The target was a bacterial core-binding (CB) domain-containing protein.

Target sequence: MLLSDAAKSYEADKKIEGFSAQTLNAYRIQAKLLIDYFGNININKITTLQLKNYLAESSNSLKLSSLSHRIRFLRSLFGWLHEEDIIELNPASKTKKPRVGNGFRNSLLKEKSNI

Starting minibinder sequence: SQYEKDQRRILELILEILDNLAEPEKSAKAWQELEAIARKAEAAEGPNAEENANREAEEEINKKSGKSQ

A model of the two together, with the target as the first chain:
């Protein structure tokens, strides 16, 4: 499923659920930005790390209110994709189960703070 | 500055939320804190914050999509 197809299906589903026109418009804009960043690729190729990078790069140019809107959209979209069994637990080759133990790479989480 | 502290905190919360995307209960407190920070920023910005952000985002898309003229 291409990212554009996922965004269209997501919008149609939320419209049926009765989301307000303002919310749907905000989500449509966020979907366009996501597609512009990643290209119209298969949704299964988007990893958690790539989403973190997308948000980190966005945070350099966005005010906090704008960044929070983007995060809200991503959580809603990917939560819906997971609930609909369109994607597995995590979007990526490592979605079968989390790698616990020592091999998992959470460098941002392992820094006690940021910079 | 308080905005720099809030920006750093938001990035930490994002990481926790994304790591638990399939199990939202594990990140519910992180999400609540993120929403609180975002609501403060929106209130300081005024009643048109969402519309302004959307317009800025559409302008960004239009700039990248074409040299138009």
């Amino acid at each position: 499923m291409l990212l554009s197809d996922a965004a269209k299906s997501y919008e149609a589903d939320k419209k049926i659920e009765g989301f307000s026109a303002q919310t749907l418009n905000a989500y449509r804009i966020q979907a366009k930005l996501l597609i512009d960043y990643f290209g119209n690729i298969n949704i299964n190729k988007i990893t958690t790390l790539q989403l973190k990078n997308y948000l980190a790069e966005s945070s350099n140019s966005l005010k906090l209110s704008s960044l929070s809107h983007r995060i809200r959209f991503l959580r809603s979209l990917f939560g819906w994709l997971h609930e609909e069994d369109i994607i597995e637990l995590n979007p990526a080759s490592k979605t079968k189960k989390p790698r616990v133990g020592n091999g998992f790479r959470n460098s941002l989480l392992k820094e006690k703070s940021n910079i | 500055s308080q905005y720099e502290k809030d920006q750093r905190r938001i990035l930490e919360l994002i990481l926790e939320i994304l790591d638990n995307l399939a199990e939202p209960e594990k990140s519910a407190k992180a999400w609540q804190e993120l929403e609180a920070i975002a609501r403060k920023a929106e209130a300081a910005e005024g009643p048109n914050a969402e519309e302004n952000a959307n317009r800025e985002a559409e302008e960004e898309i239009n700039k990248k999509s074409g040299k138009s003229q």

All structures and outcomes described here were computed from predicted models of the binding interface, not measured.

## Variant 1: Q7F, A38K, E60F

Substituting Q7F, A38K and E60F, one in each of the binder's helices, gave a variant predicted to bind worse than the starting design. Neither could be placed reliably on the target, so no contact explained the difference. The starting design remained the parent, the design on which further substitutions were made.

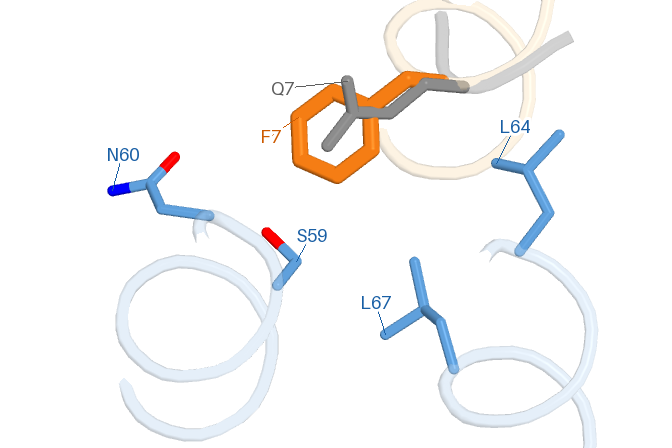
Q7F is shown with target Ser59, Asn60, Leu64 and Leu67, with the old side chain gray, the new one orange and target residues blue. Throughout, dashed lines are the polar contacts of just the one model drawn; the text follows the consensus of the predictions, so the two can differ.

## Variant 2: L21Q, I61L

L21Q in a loop and I61L in helix 3 left predicted binding about the same. One made a hydrophobic position polar and the other moved a branch point, but the binding mode stayed uncertain and neither was kept.

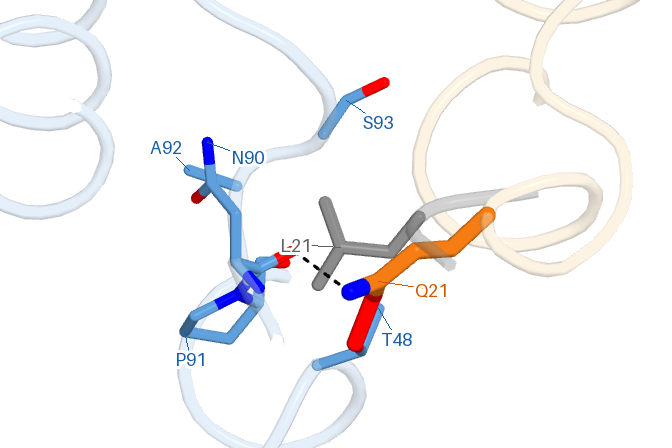
L21Q is shown near target Thr48, Asn90 and Ser93, with the old binder superimposed on the new pose.

## Variant 3: R8K

R8K in helix 1 made no appreciable difference to predicted binding. The exchange preserved the positive charge, and the binder still lacked a well-defined position on the target. The parent was retained.

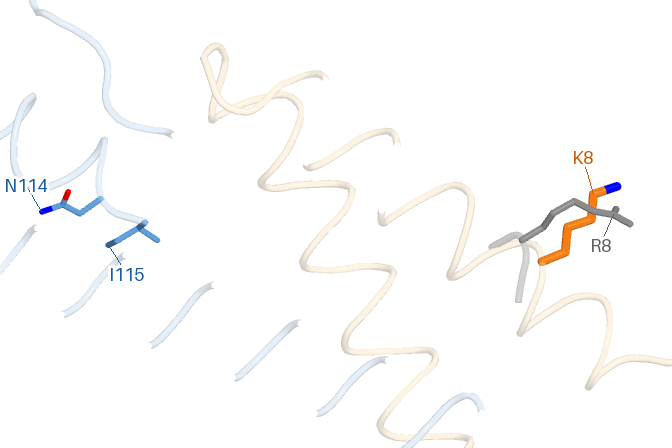
R8K is shown with target Asn114 and Ile115.

## Variant 4: I14G

With I14G in helix 1, the binder was predicted to bind far better. The Ile14 parent had no reliable binding mode, whereas this variant settled with Gly14 just grazing target Leu55 and Ile71. Glycine has no side chain to bury and usually costs a helix stability, so the likely benefit was room: the branched isoleucine may have kept helix 1 from lying against this hydrophobic surface. This variant became the parent.

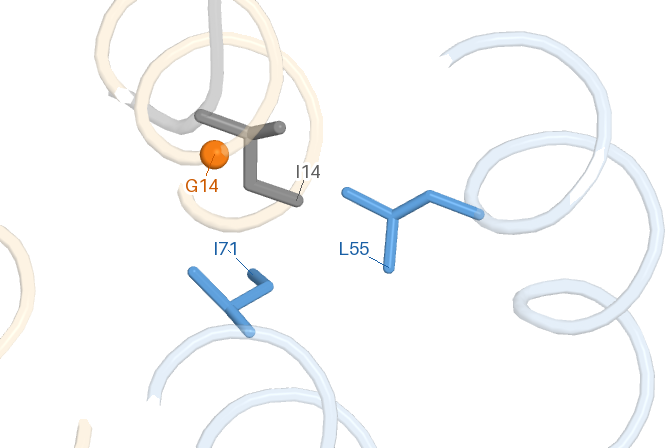
I14G is shown with target Leu55 and Ile71.

## Variant 5: W31D, A41V, E50L

The combination of W31D and A41V in helix 2 with E50L in helix 3 was predicted to bind much like the parent. Binder Trp31 had rested against target Arg72 and Arg75, while the short Asp31 scarcely reached Arg75 despite its complementary charge. Binder Val41 touched target Ser65 as well as Leu64, and Leu50 kept the glutamate's contact with target His69.

Elsewhere, binder Glu42 gained a salt bridge to target Arg72, while binder Lys64 lost its packing against target Asp36. Such gains and losses may have offset each other, and the parent stood.

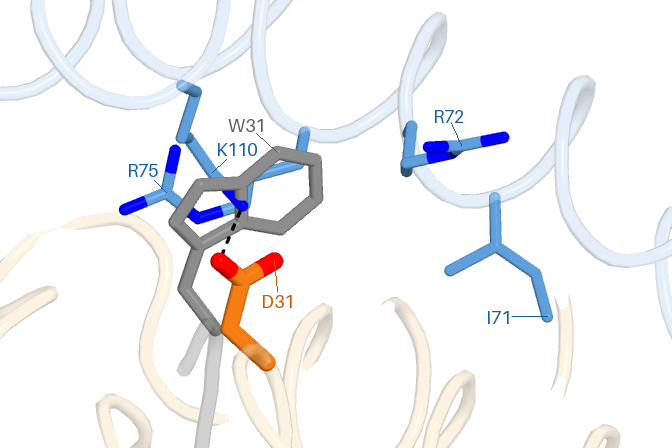
W31D is shown with target Ile71, Arg72 and Arg75.

## Variant 6: Q7K, E45N

Pairing Q7K in helix 1 with E45N in helix 2 left predicted binding essentially unchanged. Like the glutamine before it, binder Lys7 hydrogen-bonded to the backbone of target Ser59 and Leu62 and lay against Leu64. The shorter Asn45 gave up the glutamate's hydrogen bond to target Ser65 at no evident net cost. The pair was not adopted.

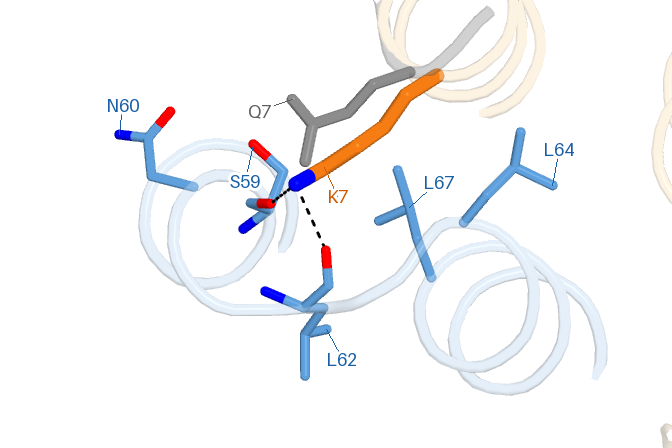
Q7K is shown with target Ser59, Leu62 and Leu64.

## Variant 7: Q7K, E56R

When Q7K was paired with E56R in helix 3, the variant was predicted to bind better. Binder Lys7 kept the glutamine's contacts and also hydrogen-bonded to the backbone of target Asn60. Binder Arg56 lost the glutamate's hydrogen bond to the backbone of target Lys63 but still lay along that residue, and it bonded to target Ser65 as well as Ser66. Binder Ile37 also came into contact with target Leu64.

Long hydrogen-bond donors plausibly suited this stretch of carbonyl and hydroxyl groups. The neutral result of variant 6 pointed toward Arg56, although neither substitution was isolated. Both were carried into the new parent.

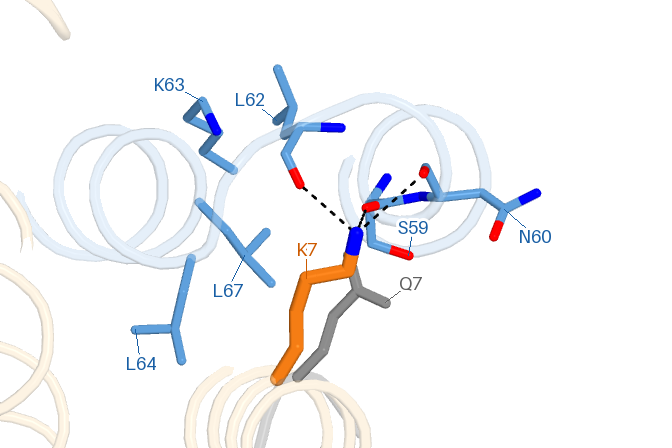
Q7K is shown with target Ser59, Asn60, Leu62 and Leu64.

## Variant 8: K7M, E50S

K7M together with E50S was predicted to bind about as well as the parent. Binder Met7 stayed against target Leu64 but could not donate the lysine's hydrogen bonds. Binder Ser50 replaced packing against target Gln22 and His69 with a hydrogen bond to His69. New contacts elsewhere, including a salt bridge from binder Glu42 to target Arg72, may have compensated, or the lysine's bonds may have mattered little. The parent was kept.

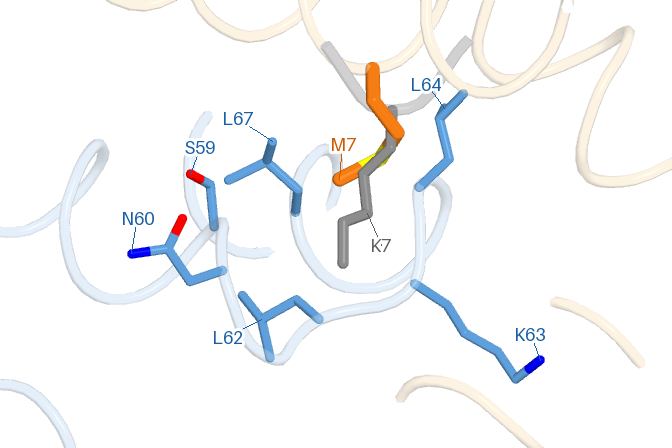
K7M is shown with target Ser59, Asn60, Leu62 and Leu64.

## Variant 9: A22Q, E50M

Predicted binding held steady with A22Q in the loop after helix 1 and E50M in helix 3. Binder Gln22 retained the alanine's contact with target His82 but not Leu89. Binder Met50 met target Gln22 and His69 as glutamate had, suggesting that this position did not need a charge. Neither substitution was retained.

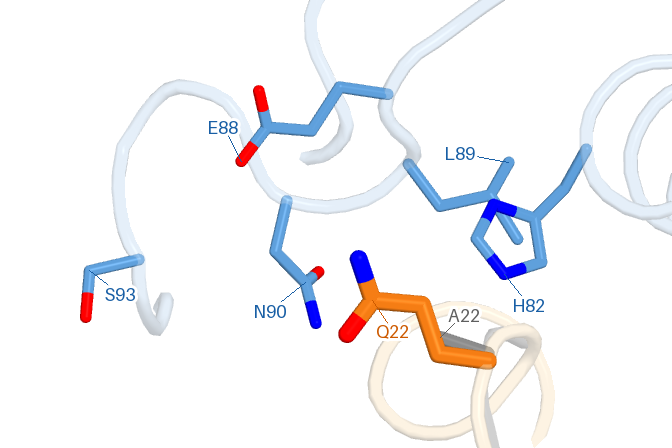
A22Q is shown with target His82 and Leu89.

## Variant 10: W31F

The single substitution W31F was neutral for predicted binding and was not carried forward. Phenylalanine lay against target Arg72 and Arg75, just as tryptophan had. Aromatic rings pair well with arginine side chains, and the smaller ring apparently sufficed.

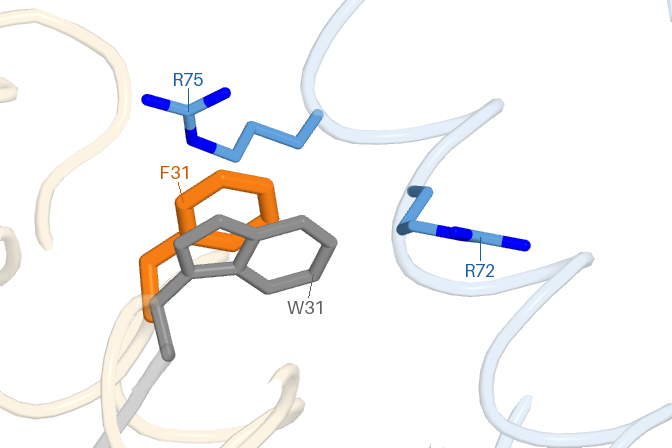
W31F is shown with target Arg72 and Arg75.

## Variant 11: I17L, D19E, L34F

A variant with I17L and D19E in helix 1 and L34F in helix 2 was predicted to bind on a par with the parent. Binder Leu17 preserved the contact with target Arg75, and Glu19 kept the salt bridge to target Lys52, though not the aspartate's packing. Binder Phe34 spread beyond target Ile71 to Ser68 and Arg72. The broader contact brought no evident net benefit, and the parent stayed.

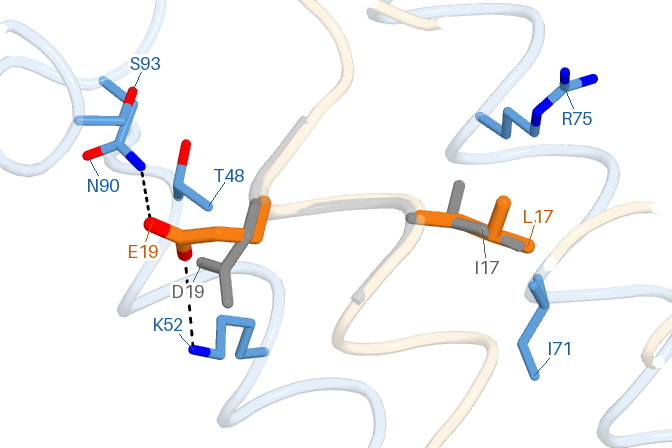
D19E and I17L are shown with target Lys52, Ile71 and Arg75, with the old binder superimposed on the new pose.

## Variant 12: E42L, E50T

Replacing two glutamates through E42L and E50T had little effect on predicted binding. Binder position 42, in helix 2, traded a hydrogen bond to target His69 for packing against Ser65. Binder Thr50 still touched target His69 but no longer Gln22. Neither acid seemed essential, and the parent was unchanged.

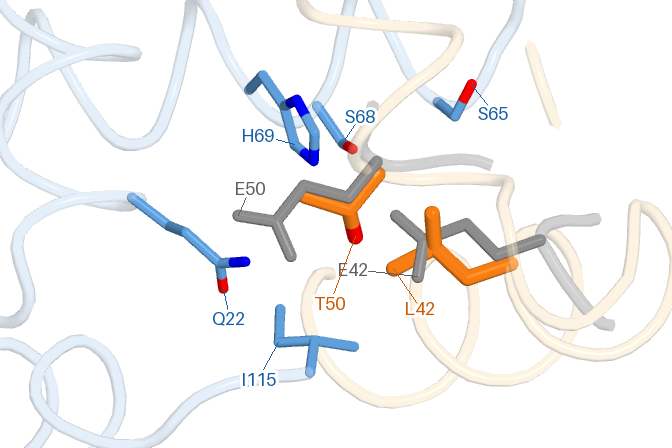
E42L and E50T are shown with target Gln22, Ser65 and His69.

## Variant 13: D6P, G14V, K64Y

With D6P and G14V in helix 1 and K64Y in helix 3, the binder was predicted to bind worse. Binder Pro6 made fuller contact with target Leu64 than aspartate had, and Val14 pressed against target Leu55 and Ile71. However, binder Tyr3 and Lys7 lost hydrogen bonds to the backbone of target Leu64 and Asn60, respectively. Binder Tyr64 stayed against target Asp36 without the lysine's salt bridge.

Proline may have distorted helix 1, valine may have restored the crowding suspected for Ile14, and the lost charge pair may have contributed. These causes could not be separated, and the variant was set aside.

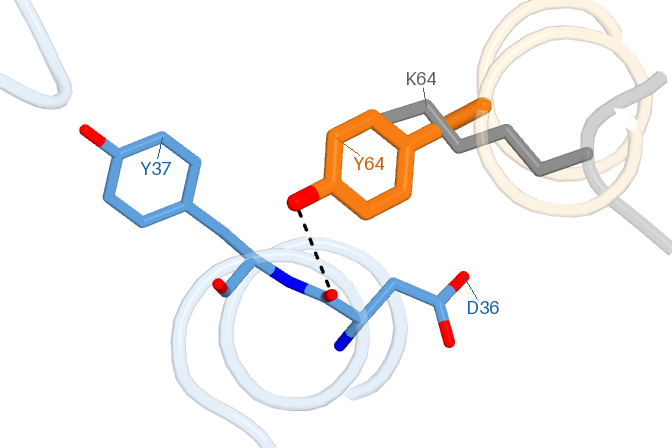
K64Y is shown with target Asp36 and Tyr37.

## Variant 14: I37N

I37N in helix 2 left predicted binding about where it was. The polar asparagine lost the isoleucine's contact with target Leu64, which was probably dispensable because other binder residues also covered that leucine. The parent kept Ile37.

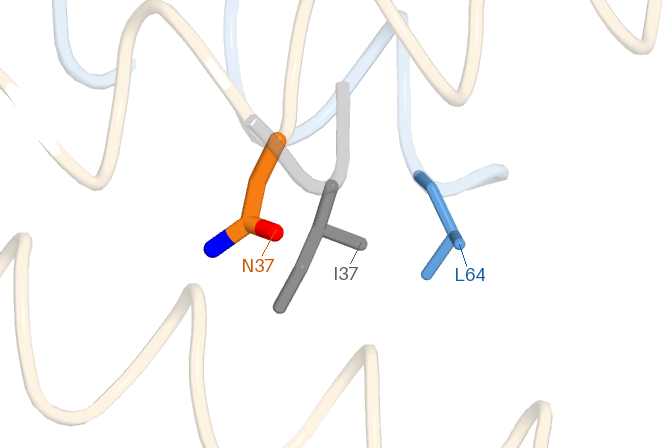
I37N is shown with target Leu64.

## Variant 15: I17Y, A22L, E35R

Together, I17Y, A22L and E35R produced no clear change in predicted binding. Binder Tyr17 remained against target Arg75, and Leu22 touched target His82 but not Leu89. In helix 2, Arg35 put a positive charge near target Arg72, which the glutamate had only brushed. The contacts did not explain why this potential repulsion was tolerated. None of the substitutions was kept.

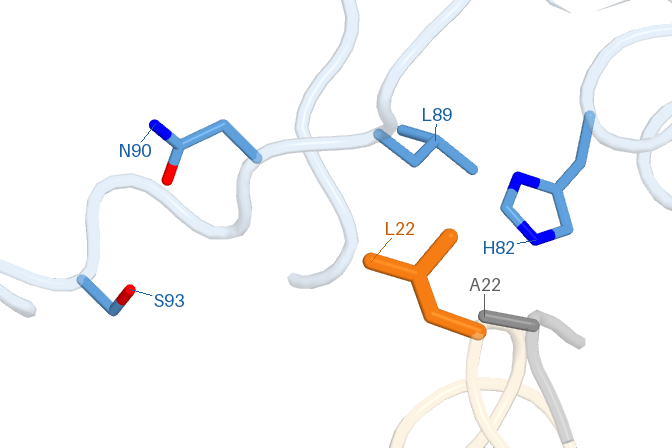
A22L is shown with target His82 and Leu89.

## Variant 16: R56K

The R56K variant was predicted to bind worse. Binder Arg56 had lain along target Lys63 and hydrogen-bonded to Ser65 and Ser66, whereas lysine made no persistent contact. Nearby, binder Glu60 lost both its packing against target Leu33 and its salt bridge to Arg70. Because this lone substitution preserved charge, the loss probably reflected arginine's longer reach and its flat guanidinium group, which can bridge neighboring acceptors. Arg56 stayed in the parent.

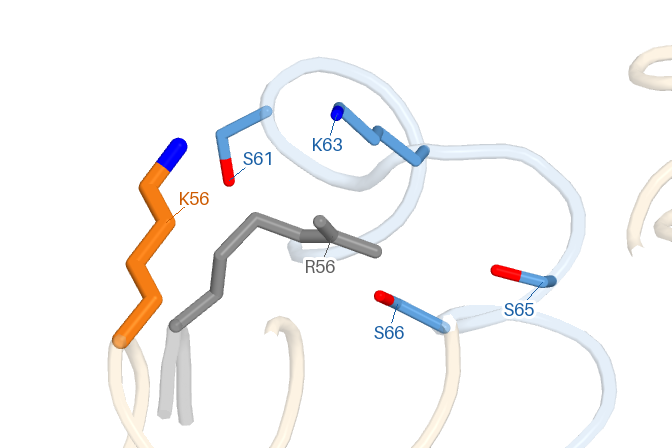
R56K is shown with target Lys63, Ser65 and Ser66.

## Variant 17: I10V, E58Q, I61L

Combining I10V in helix 1 with E58Q and I61L in helix 3 gave a variant predicted to bind better. Binder Val10 kept the isoleucine's contacts with target Leu64 and Leu67. Binder Gln58 drew back from target Ile29, and Leu61 left Ile29 while staying against target Lys32 and Leu33. The salt bridge from binder Lys64 to target Asp36 also disappeared.

These contacts did not account for the gain. An easier fit was possible, but no single substitution could be credited. All three passed into the new parent.

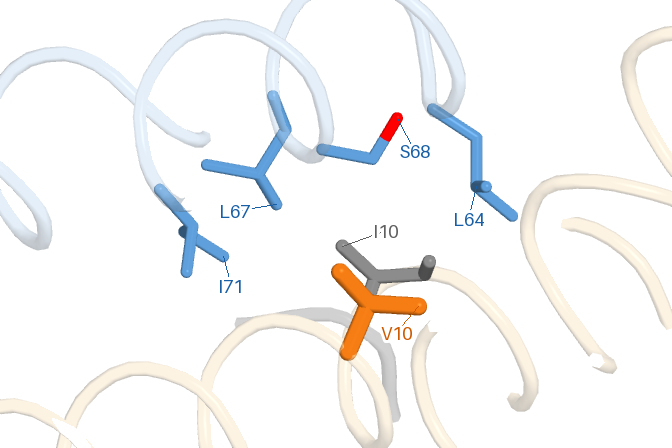
I10V is shown with target Leu64, Leu67, Ser68 and Ile71.

## Variant 18: A22G, A53D, R56E

A22G in the loop, with A53D and R56E in helix 3, was predicted to bind worse. Binder Gly22 only skimmed target His82, where alanine had packed. Binder Asp53 added hydrogen bonds to target Ser65, Ser66 and His69, while Glu56 lost the arginine's bonds to those serines. Binder Glu45, Asp53 and Glu56 all formed salt bridges to target Lys63.

Clustering acids around one lysine may have cost more in repulsion and desolvation than the new bonds returned. Losing Arg56, as in variant 16, or loosening the loop could also have contributed. The parent was retained.

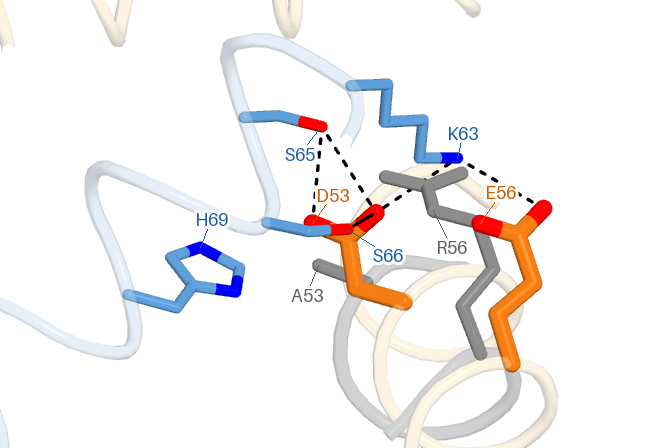
A53D and R56E are shown with target Lys63, Ser65, Ser66 and His69.

## The resulting design

Variant 17 ranked best overall and was predicted to bind far better than the starting design. It carried Q7K, I10V, I14G, E56R, E58Q and I61L.

Final sequence: SQYEKDKRRVLELGLEILDNLAEPEKSAKAWQELEAIARKAEAAEGPNAEENANRRAQEELNKKSGKSQ

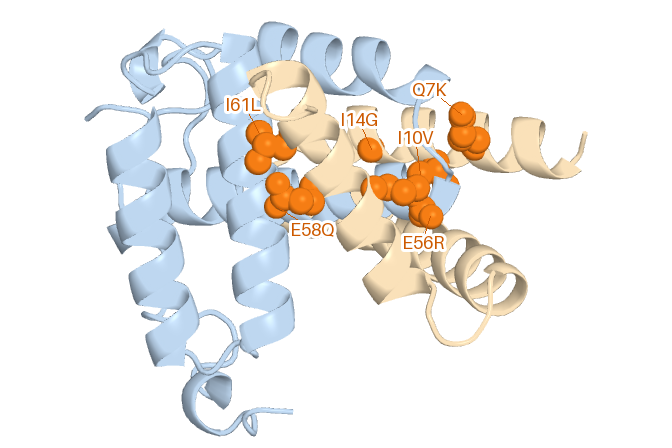
The final complex is shown with the target pale blue, the binder pale orange and the side chains that differ from the start as orange spheres.

## What the predictions favored

The predictions favored a binder whose helix 1 lay close to the target, with glycine at position 14 opposite target Leu55 and Ile71. Around it, the binder's aliphatic Val10, Leu11 and Leu18 covered a patch including target Leu51, Leu55, Leu64 and Leu67. The other clear preference was arginine at binder position 56, donating hydrogen bonds to target Ser65 and Ser66.

In support, binder Tyr3 and Lys7 bonded to the target backbone, binder Asp19 and Glu60 paired with target Lys52 and Arg70, and binder Leu61 lay against target Lys32 and Leu33. Binder positions 17, 31, 37 and 50 accepted different side chains with little predicted change, mostly in combined variants.

The predictions argued against isoleucine at binder position 14 and lysine at 56. More tentatively, because the substitutions came in groups, they disfavored valine at 14, proline within helix 1 and a cluster of acids around target Lys63, even where these added contacts.